Shaping a nanobody against ArfGAP1

An arginine on a helix stood at the center of this binding site, with a tryptophan and a leucine nearby offering nonpolar surface. The target was ADP-ribosylation factor GTPase-activating protein 1 (ArfGAP1), and the binder was a 114-residue nanobody.

Target sequence: MASPRTRRVLKEVRTQDENNTCFECGAFNPQWVSVTYGIWICLECSGKHRGLGVHLSFVRSVTMDKWKDIELEKMKAGGNGKFRLFLELQEDYDPNWTLQDKYNSRAAALFRDKGARPEGEGTHPERDASPPQGTPSGT

Starting nanobody: QVQLQESGGGLVQAGGSLRLSCAASGSSISNLPVGWYRQAPGKQREFVAISQGSEISYAGSVKGRFTISRDNAKNTVYLQMNSLEPEDTAVYYCNVDYDEEDYWGQGTQVTVSA

Co-folded model of the target and the binder:
Amino acid sequence: MASPRTRRVLKEVRTQDENNTCFECGAFNPQWVSVTYGIWICLECSGKHRGLGVHLSFVRSVTMDKWKDIELEKMKAGGNGKFRLFLELQEDYDPNWTLQDKYNSRAAALFRDKGARPEGEGTHPERDASPPQGTPSGT
Amino acid sequence: QVQLQESGGGLVQAGGSLRLSCAASGSSISNLPVGWYRQAPGKQREFVAISQGSEISYAGSVKGRFTISRDNAKNTVYLQMNSLEPEDTAVYYCNVDYDEEDYWGQGTQVTVSA
């Protein structure tokens, strides 16, 4: 069970950035997240995300016993709206992606690399998805 | 560390039932989300069911026919599969996500004959 402090922080984050509906299916009041992207998802979609593998999507329950500080920071840095907009701006974006194709895309990989590093000077050797504020990770 | 072992698979005629077990060792899974997945040859692994605390969800294709349950004393999660159809033929895996690691069993084969 997540600590009272963790649940309070996540309750605040849930009110932001379209986080009050499941990123994948729109179900209200999701109780699960993918820390990898800072997105909020319902129980059913969380199960589908687990099927992708932890390297593509690391799923947590909002009510888990323990959250690491780095996981809380990833949730603050990401968000449903932020990730949706990021994907829509990428050259390989496909609004009809299957779940598997979406999370194996270059767009998703680019976001994972950005989210795995604090804002800083890491660069992805092949891609720059946005103006200087973007932070692609190395390979 | 946790190890998972699925069992209970086999050959069954359409309309029949099987109960799969996912026994865990090494660590308790009683407070962890545990899911069932299946993979037919040449297909991607697909979600079947997930249990976390009192919350349960099923894939649409199995809703109403499959039931996930737990026995925390035995550190075991079950999948009761009723009204089986040939399309349910697959290797079934259980999964637990523990502290940023994926733990999967080796799987148990379910074959449903027409």

All structures and binding effects here were computed, and none was tested experimentally.

In the starting model, that arginine, target R50, met binder P33 from the CDR1 loop and D97 from CDR3. CDR2 lay against target W32, L43 and E44, while the binder's framework residues Y37 and F47 covered the helix around target G47. Each step mutated the best design so far, called the reference.

Step 1. P33R+Q52L replaced the proline resting on target R50 and the CDR2 glutamine resting on target W32. The predicted effect on binding was unfavorable. The variant could not be placed reliably, so its contacts were unknown, but an arginine beside target R50 may have brought two positive charges too close.

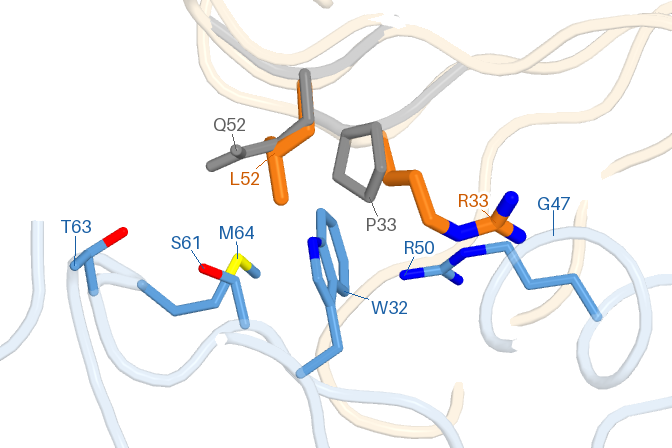
P33R+Q52L laid onto the earlier pose near target W32 and R50, with old side chains in gray, new ones in orange and target residues in blue. Each close-up shows one of several predicted models, with close polar atoms joined by dashes; some don't hold up in repeat predictions, and the text doesn't count them.

Step 2. P33K+I56T changed the same proline and a CDR2 isoleucine that grazed target L43. For this variant, predicted affinity declined, and no dependable pose emerged. Lysine could have been repelled by target R50 just as arginine could, although neither was tried alone.

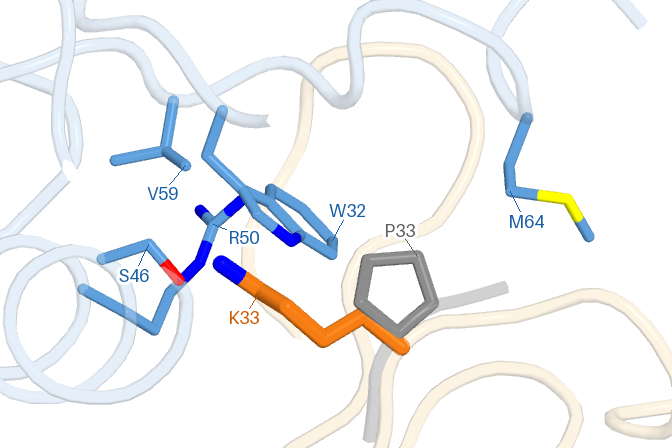
P33K with target W32, R50 and M64.

Step 3. D99V+D102E altered two CDR3 aspartates. D99 had no lasting contact, while D102 lay against target G53 and V54 and hydrogen-bonded to the V54 backbone. Computed affinity diminished versus the reference, and the binding mode was uncertain. The longer glutamate may have fitted that target loop poorly, or the valine may have disturbed CDR3.

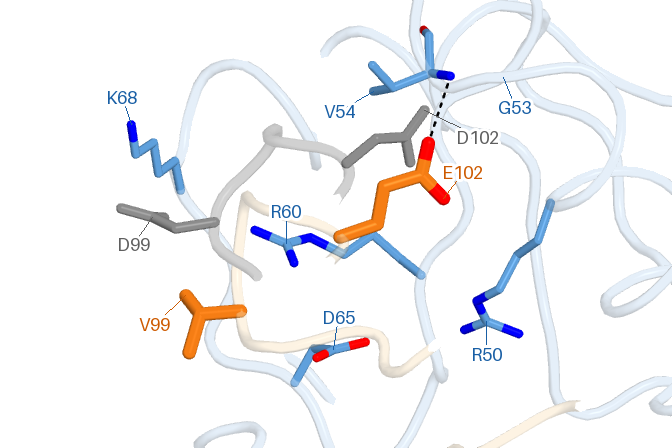
D99V+D102E with target R50, G53, V54 and R60.

Step 4. E55L+E100D changed a CDR2 glutamate that brushed target W32 and L43, and a CDR3 glutamate that sat on target F58 near the like-charged target E71. Under this variant, the modeled interaction was about as favorable as before, and the starting design remained the reference. The nanobody took a different pose, with L55 against target E73 and K74, and D100 in a salt bridge with target K68. Because the binder had moved, the tie said little about either mutation in its original setting.

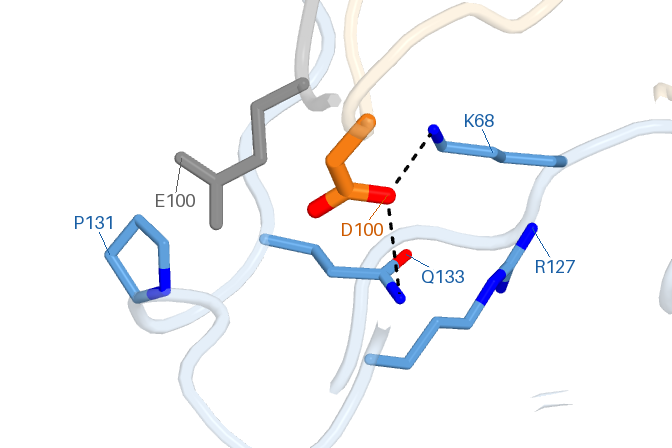
E100D with target K68, R127, P131 and Q133, the old binder laid onto the new pose.

Step 5. P33V+Q52Y returned to the residues touching target R50 and W32, respectively. When this pair went into the binder, predicted affinity rose sharply, and the variant became the reference. V33 touched both target W32 and R50, and Y52 spread across target W32, S61 and M64. Binder E55 also gained a hydrogen bond to target W32, and binder N95 one to target R50. A small nonpolar side chain and a broad aromatic ring probably enclosed the tryptophan better, though their contributions could not be separated.

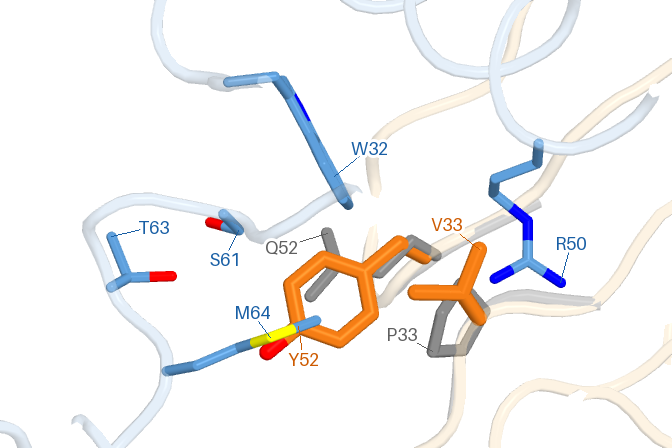
P33V+Q52Y with target W32, R50, S61 and M64, the old binder laid onto the new pose.

Step 6. I50S+E101D changed a CDR2 isoleucine lying against target L43 and G47, and a CDR3 glutamate with no stable contact. Following these mutations, the target was predicted to be bound far worse than by the reference. No trustworthy pose was found. Glycine leaves an open patch on a helix, and serine may have been too small and polar to cover it.

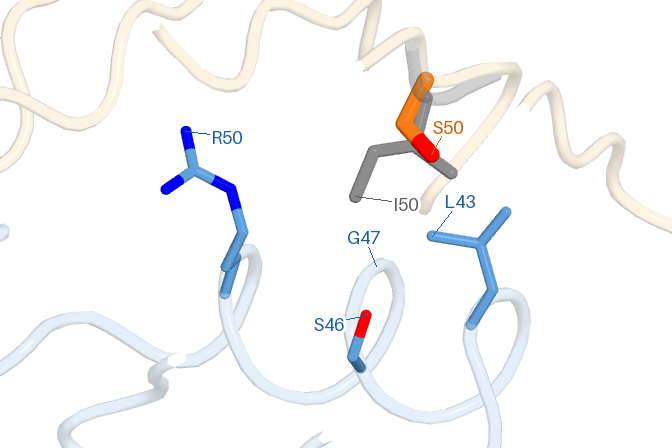
I50S laid onto the earlier pose beside target L43 and G47.

Step 7. I56A trimmed a CDR2 side chain that only skimmed target L43. The computed effect on binding was strongly unfavorable, and the nanobody had no settled placement. So slight a contact did not explain so large a loss. The isoleucine may instead have helped CDR2 hold its shape.

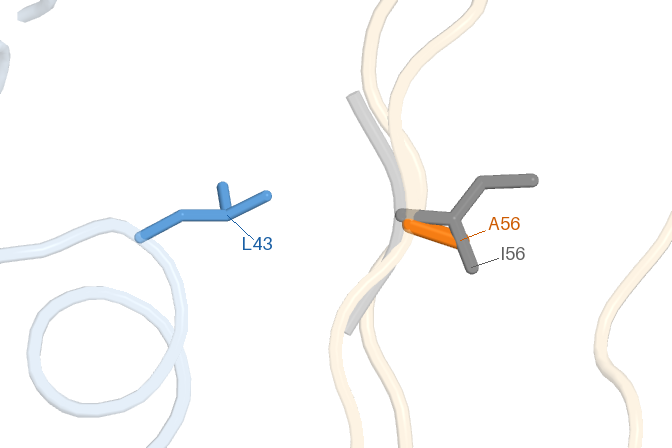
I56A beside target L43.

Step 8. I50F+S57K enlarged two CDR2 residues, I50 on target L43 and G47, and S57 on target L43 and E44. For this variant, predicted affinity declined steeply. The pose was too uncertain to read. Lysine could in principle have paired with target E44, but there may have been too little room against the helix for one or both larger side chains.

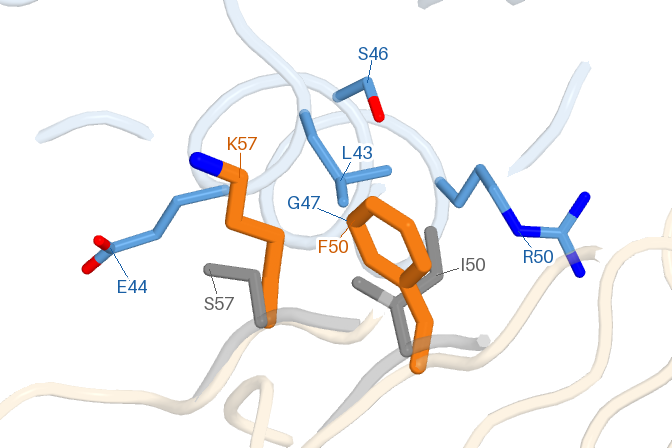
I50F+S57K laid onto the earlier pose near target L43, E44 and G47.

Step 9. S57R+D97W replaced the same serine and the CDR3 aspartate that formed a salt bridge with target R50. Modeled affinity was greatly diminished versus the reference, with no reliable pose. Tryptophan could not supply the charge that had paired with the arginine, a plausible cost, and crowding at binder position 57 may also have mattered.

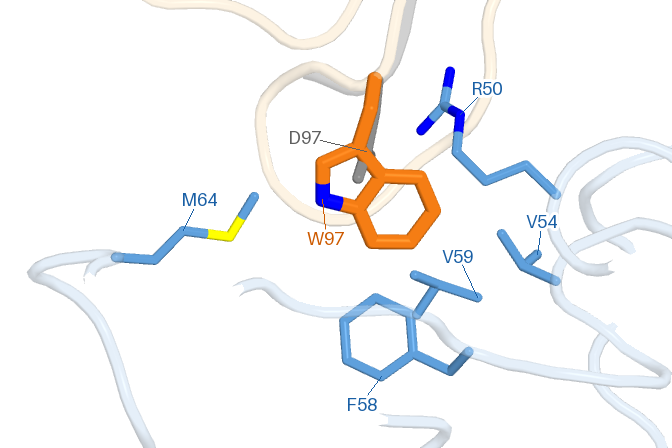
D97W laid onto the earlier pose near target R50, V54 and F58.

Step 10. Y52S+S57K changed the tyrosine covering target W32, S61 and M64, along with the serine against target L43 and E44. Under this variant, the predicted interaction was strongly disfavored. The new contacts could not be established. Loss of the ring was a likely cause, but every variant with a long positive residue at binder position 57 had also fared badly.

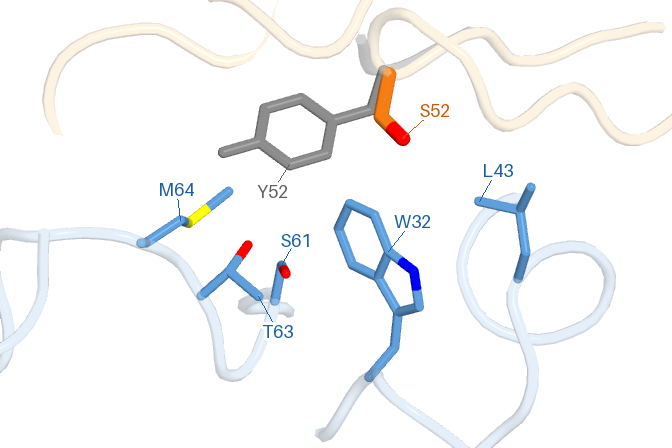
Y52S laid onto the earlier pose near target W32, S61 and M64.

Step 11. Y52R+V96A changed that tyrosine again, plus a CDR3 valine in glancing contact with target R50. When these went into the binder, computed affinity fell a long way, and no clear binding mode remained. A flexible, charged arginine was probably a poor substitute for a ring against tryptophan and methionine, while the alanine may have loosened the base of CDR3.

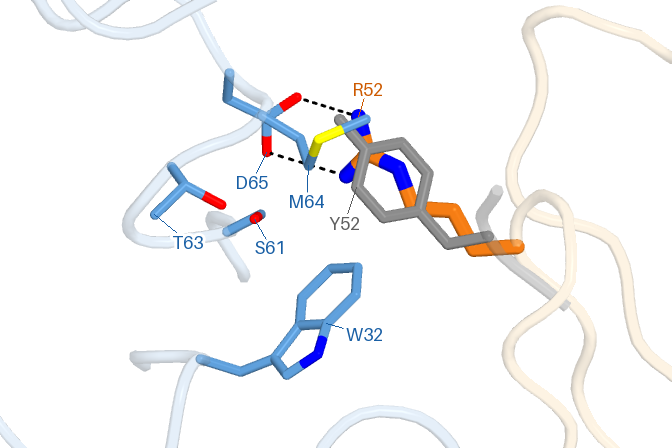
Y52R with target W32, S61, M64 and D65.

Step 12. Y52F+D102E removed the hydroxyl from the tyrosine on target W32, S61 and M64, and lengthened the aspartate bonded to the target V54 backbone. Following this pair, predicted binding was far worse than for the reference. F52 kept target W32 and M64 but lost S61, and E102 merely grazed target R50. The hydrogen bonds gained in step 5 disappeared, as did a salt bridge from binder K63 to target E44. New links from binder S57 to target E44 and binder E100 to target R60 apparently did not compensate. Either conservative mutation may have upset the polar contacts, which depend on precise distances.

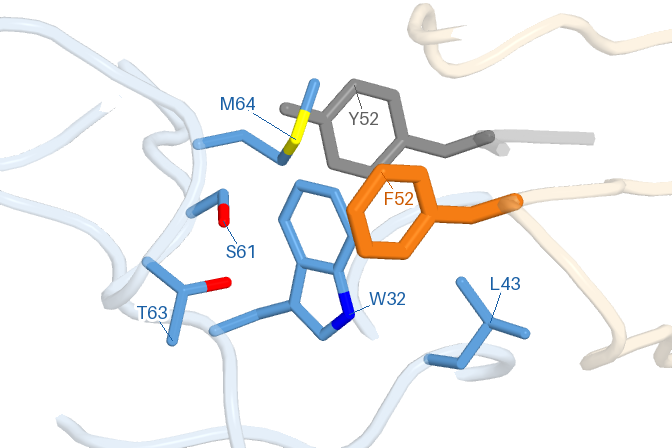
Y52F with target W32, S61 and M64.

Step 13. D97E added one methylene to the CDR3 acid paired with target R50. The predicted effect was strongly favorable, and this variant became the reference. Yet E97 made only light contact with target R50, V54 and F58 in this model, and binder Y52 lost its contact with target S61. The gain belonged to this single mutation, but the contacts did not account for it.

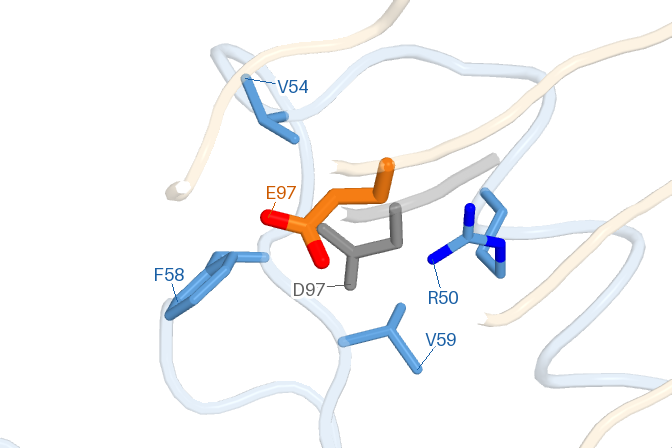
D97E with target R50, V54 and F58.

Step 14. E100R+D102Q replaced two CDR3 acids. E100 lay on target F58 and paired with target K68, close to target E71, while D102 touched target G53 and bonded to the target V54 backbone. For this variant, predicted affinity improved, and both mutations were carried forward. R100 rested on target F58 and K68, formed a salt bridge with target E71 and hydrogen-bonded to the target K66 backbone. Q102 touched target V54 and bonded to the target R50 backbone, and binder E97 gained a salt bridge to target R60. Together these may have outweighed placing R100 near the positive target residues R60 and K68.

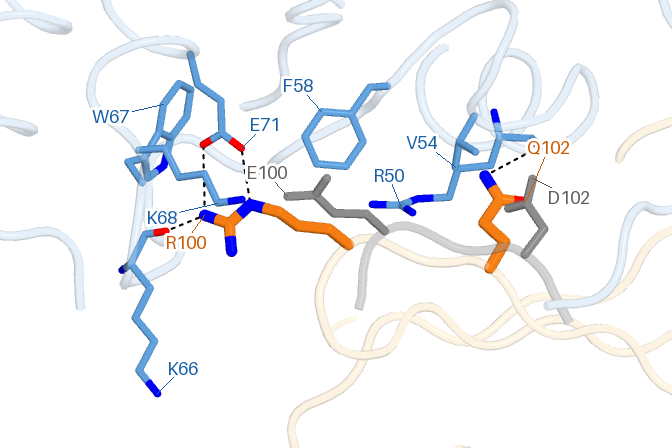
E100R+D102Q with target R50, V54, F58, K66, K68 and E71.

Step 15. Y52L+Y58H replaced two CDR2 tyrosines, the first again on target W32, S61 and M64, the second just reaching target E44. Computed affinity diminished versus the reference. L52 retained target W32 and M64 without S61, and binder E55 lost its hold on target W32 and L43. As with phenylalanine, nonpolar contact alone seemed not to replace tyrosine, although H58 may have shared the blame.

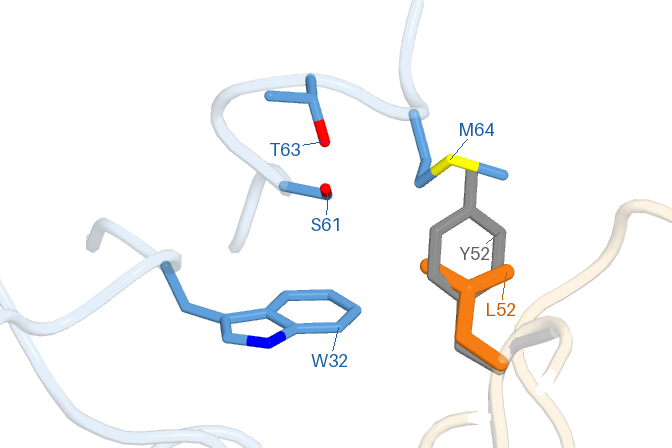
Y52L with target W32, S61 and M64.

Step 16. E55V replaced the glutamate that hydrogen-bonded to target W32 and lay against target L43. Under this variant, predicted binding was essentially unaffected, and the reference was kept. V55 touched target L43 and M64, binder Q44 gained hydrogen bonds to target T98 and D101, and binder Y52 reached target D65. Meanwhile, binder V33, I50 and S57 lost contact with target W32, L43 and E44, respectively. The gains and losses probably cancelled.

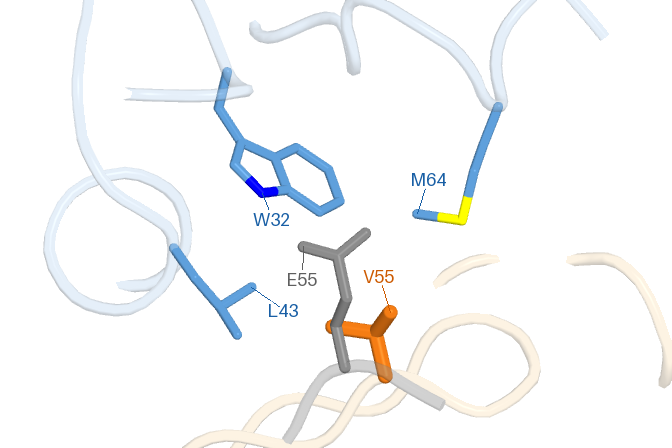
E55V with target W32, L43 and M64.

Step 17. Y58G+R100E removed the ring grazing target E44 and reversed the charge of the arginine engaging target F58, K66, K68 and E71. When both went into the binder, predicted affinity fell sharply. E100 stayed on target F58 and paired with target R60, but sat near the negative target E71, and binder E55 lost its contacts with target W32 and L43. Renewed repulsion and a more flexible CDR2 were both plausible causes.

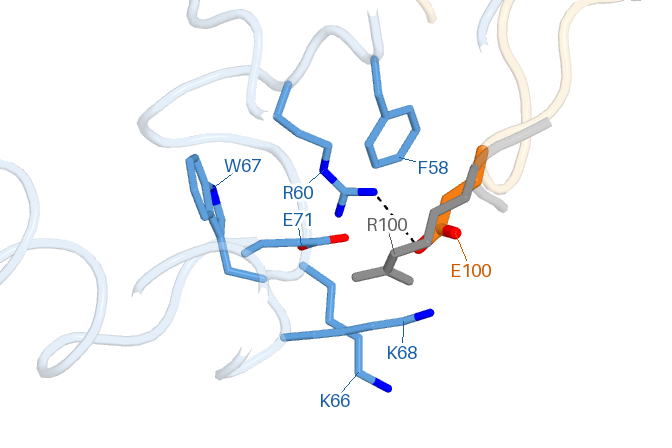
R100E with target F58, R60, K68 and E71.

The best design was the one from step 14, carrying P33V+Q52Y+D97E+E100R+D102Q. It was predicted to bind far better than the start, with a confidently modeled interface.

Final nanobody: QVQLQESGGGLVQAGGSLRLSCAASGSSISNLVVGWYRQAPGKQREFVAISYGSEISYAGSVKGRFTISRDNAKNTVYLQMNSLEPEDTAVYYCNVEYDREQYWGQGTQVTVSA

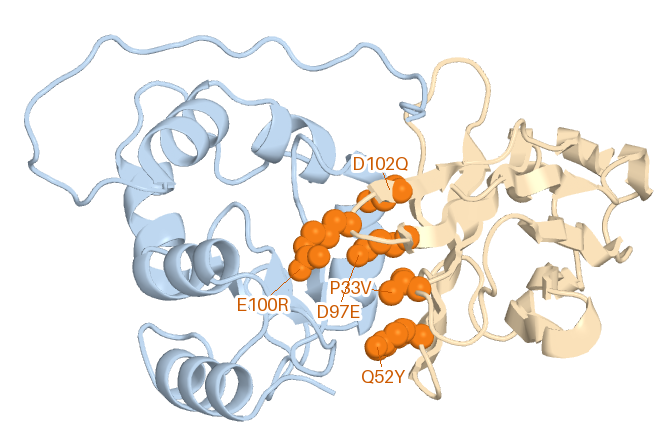
The final complex, with the target in pale blue, the binder in pale orange and side chains that differ from the start as orange spheres.

The predictions favored a binder that surrounded target R50 and W32. That meant a small nonpolar valine at binder position 33, touching both, and tyrosine at 52, spanning target W32, S61 and M64. In CDR3, glutamate at 97 gave the clearest single gain and ended up bridging target R50 and R60. Arginine at 100, reaching target E71, and glutamine at 102, bonding to the target R50 backbone, were favored as a pair.

Along the target helix, the favored design kept binder I50, I56 and the small S57, beside framework contacts from Y37, R45 and F47 that were never varied. Binder position 55 tolerated a nonpolar residue. The predictions argued directly against trimming I56 to alanine. Less certainly, because the mutations came in pairs, they argued against positive residues at binder positions 33 and 57, a much smaller or larger residue at 50, replacing tyrosine at 52 or 58, tryptophan at 97 and glutamate at 102.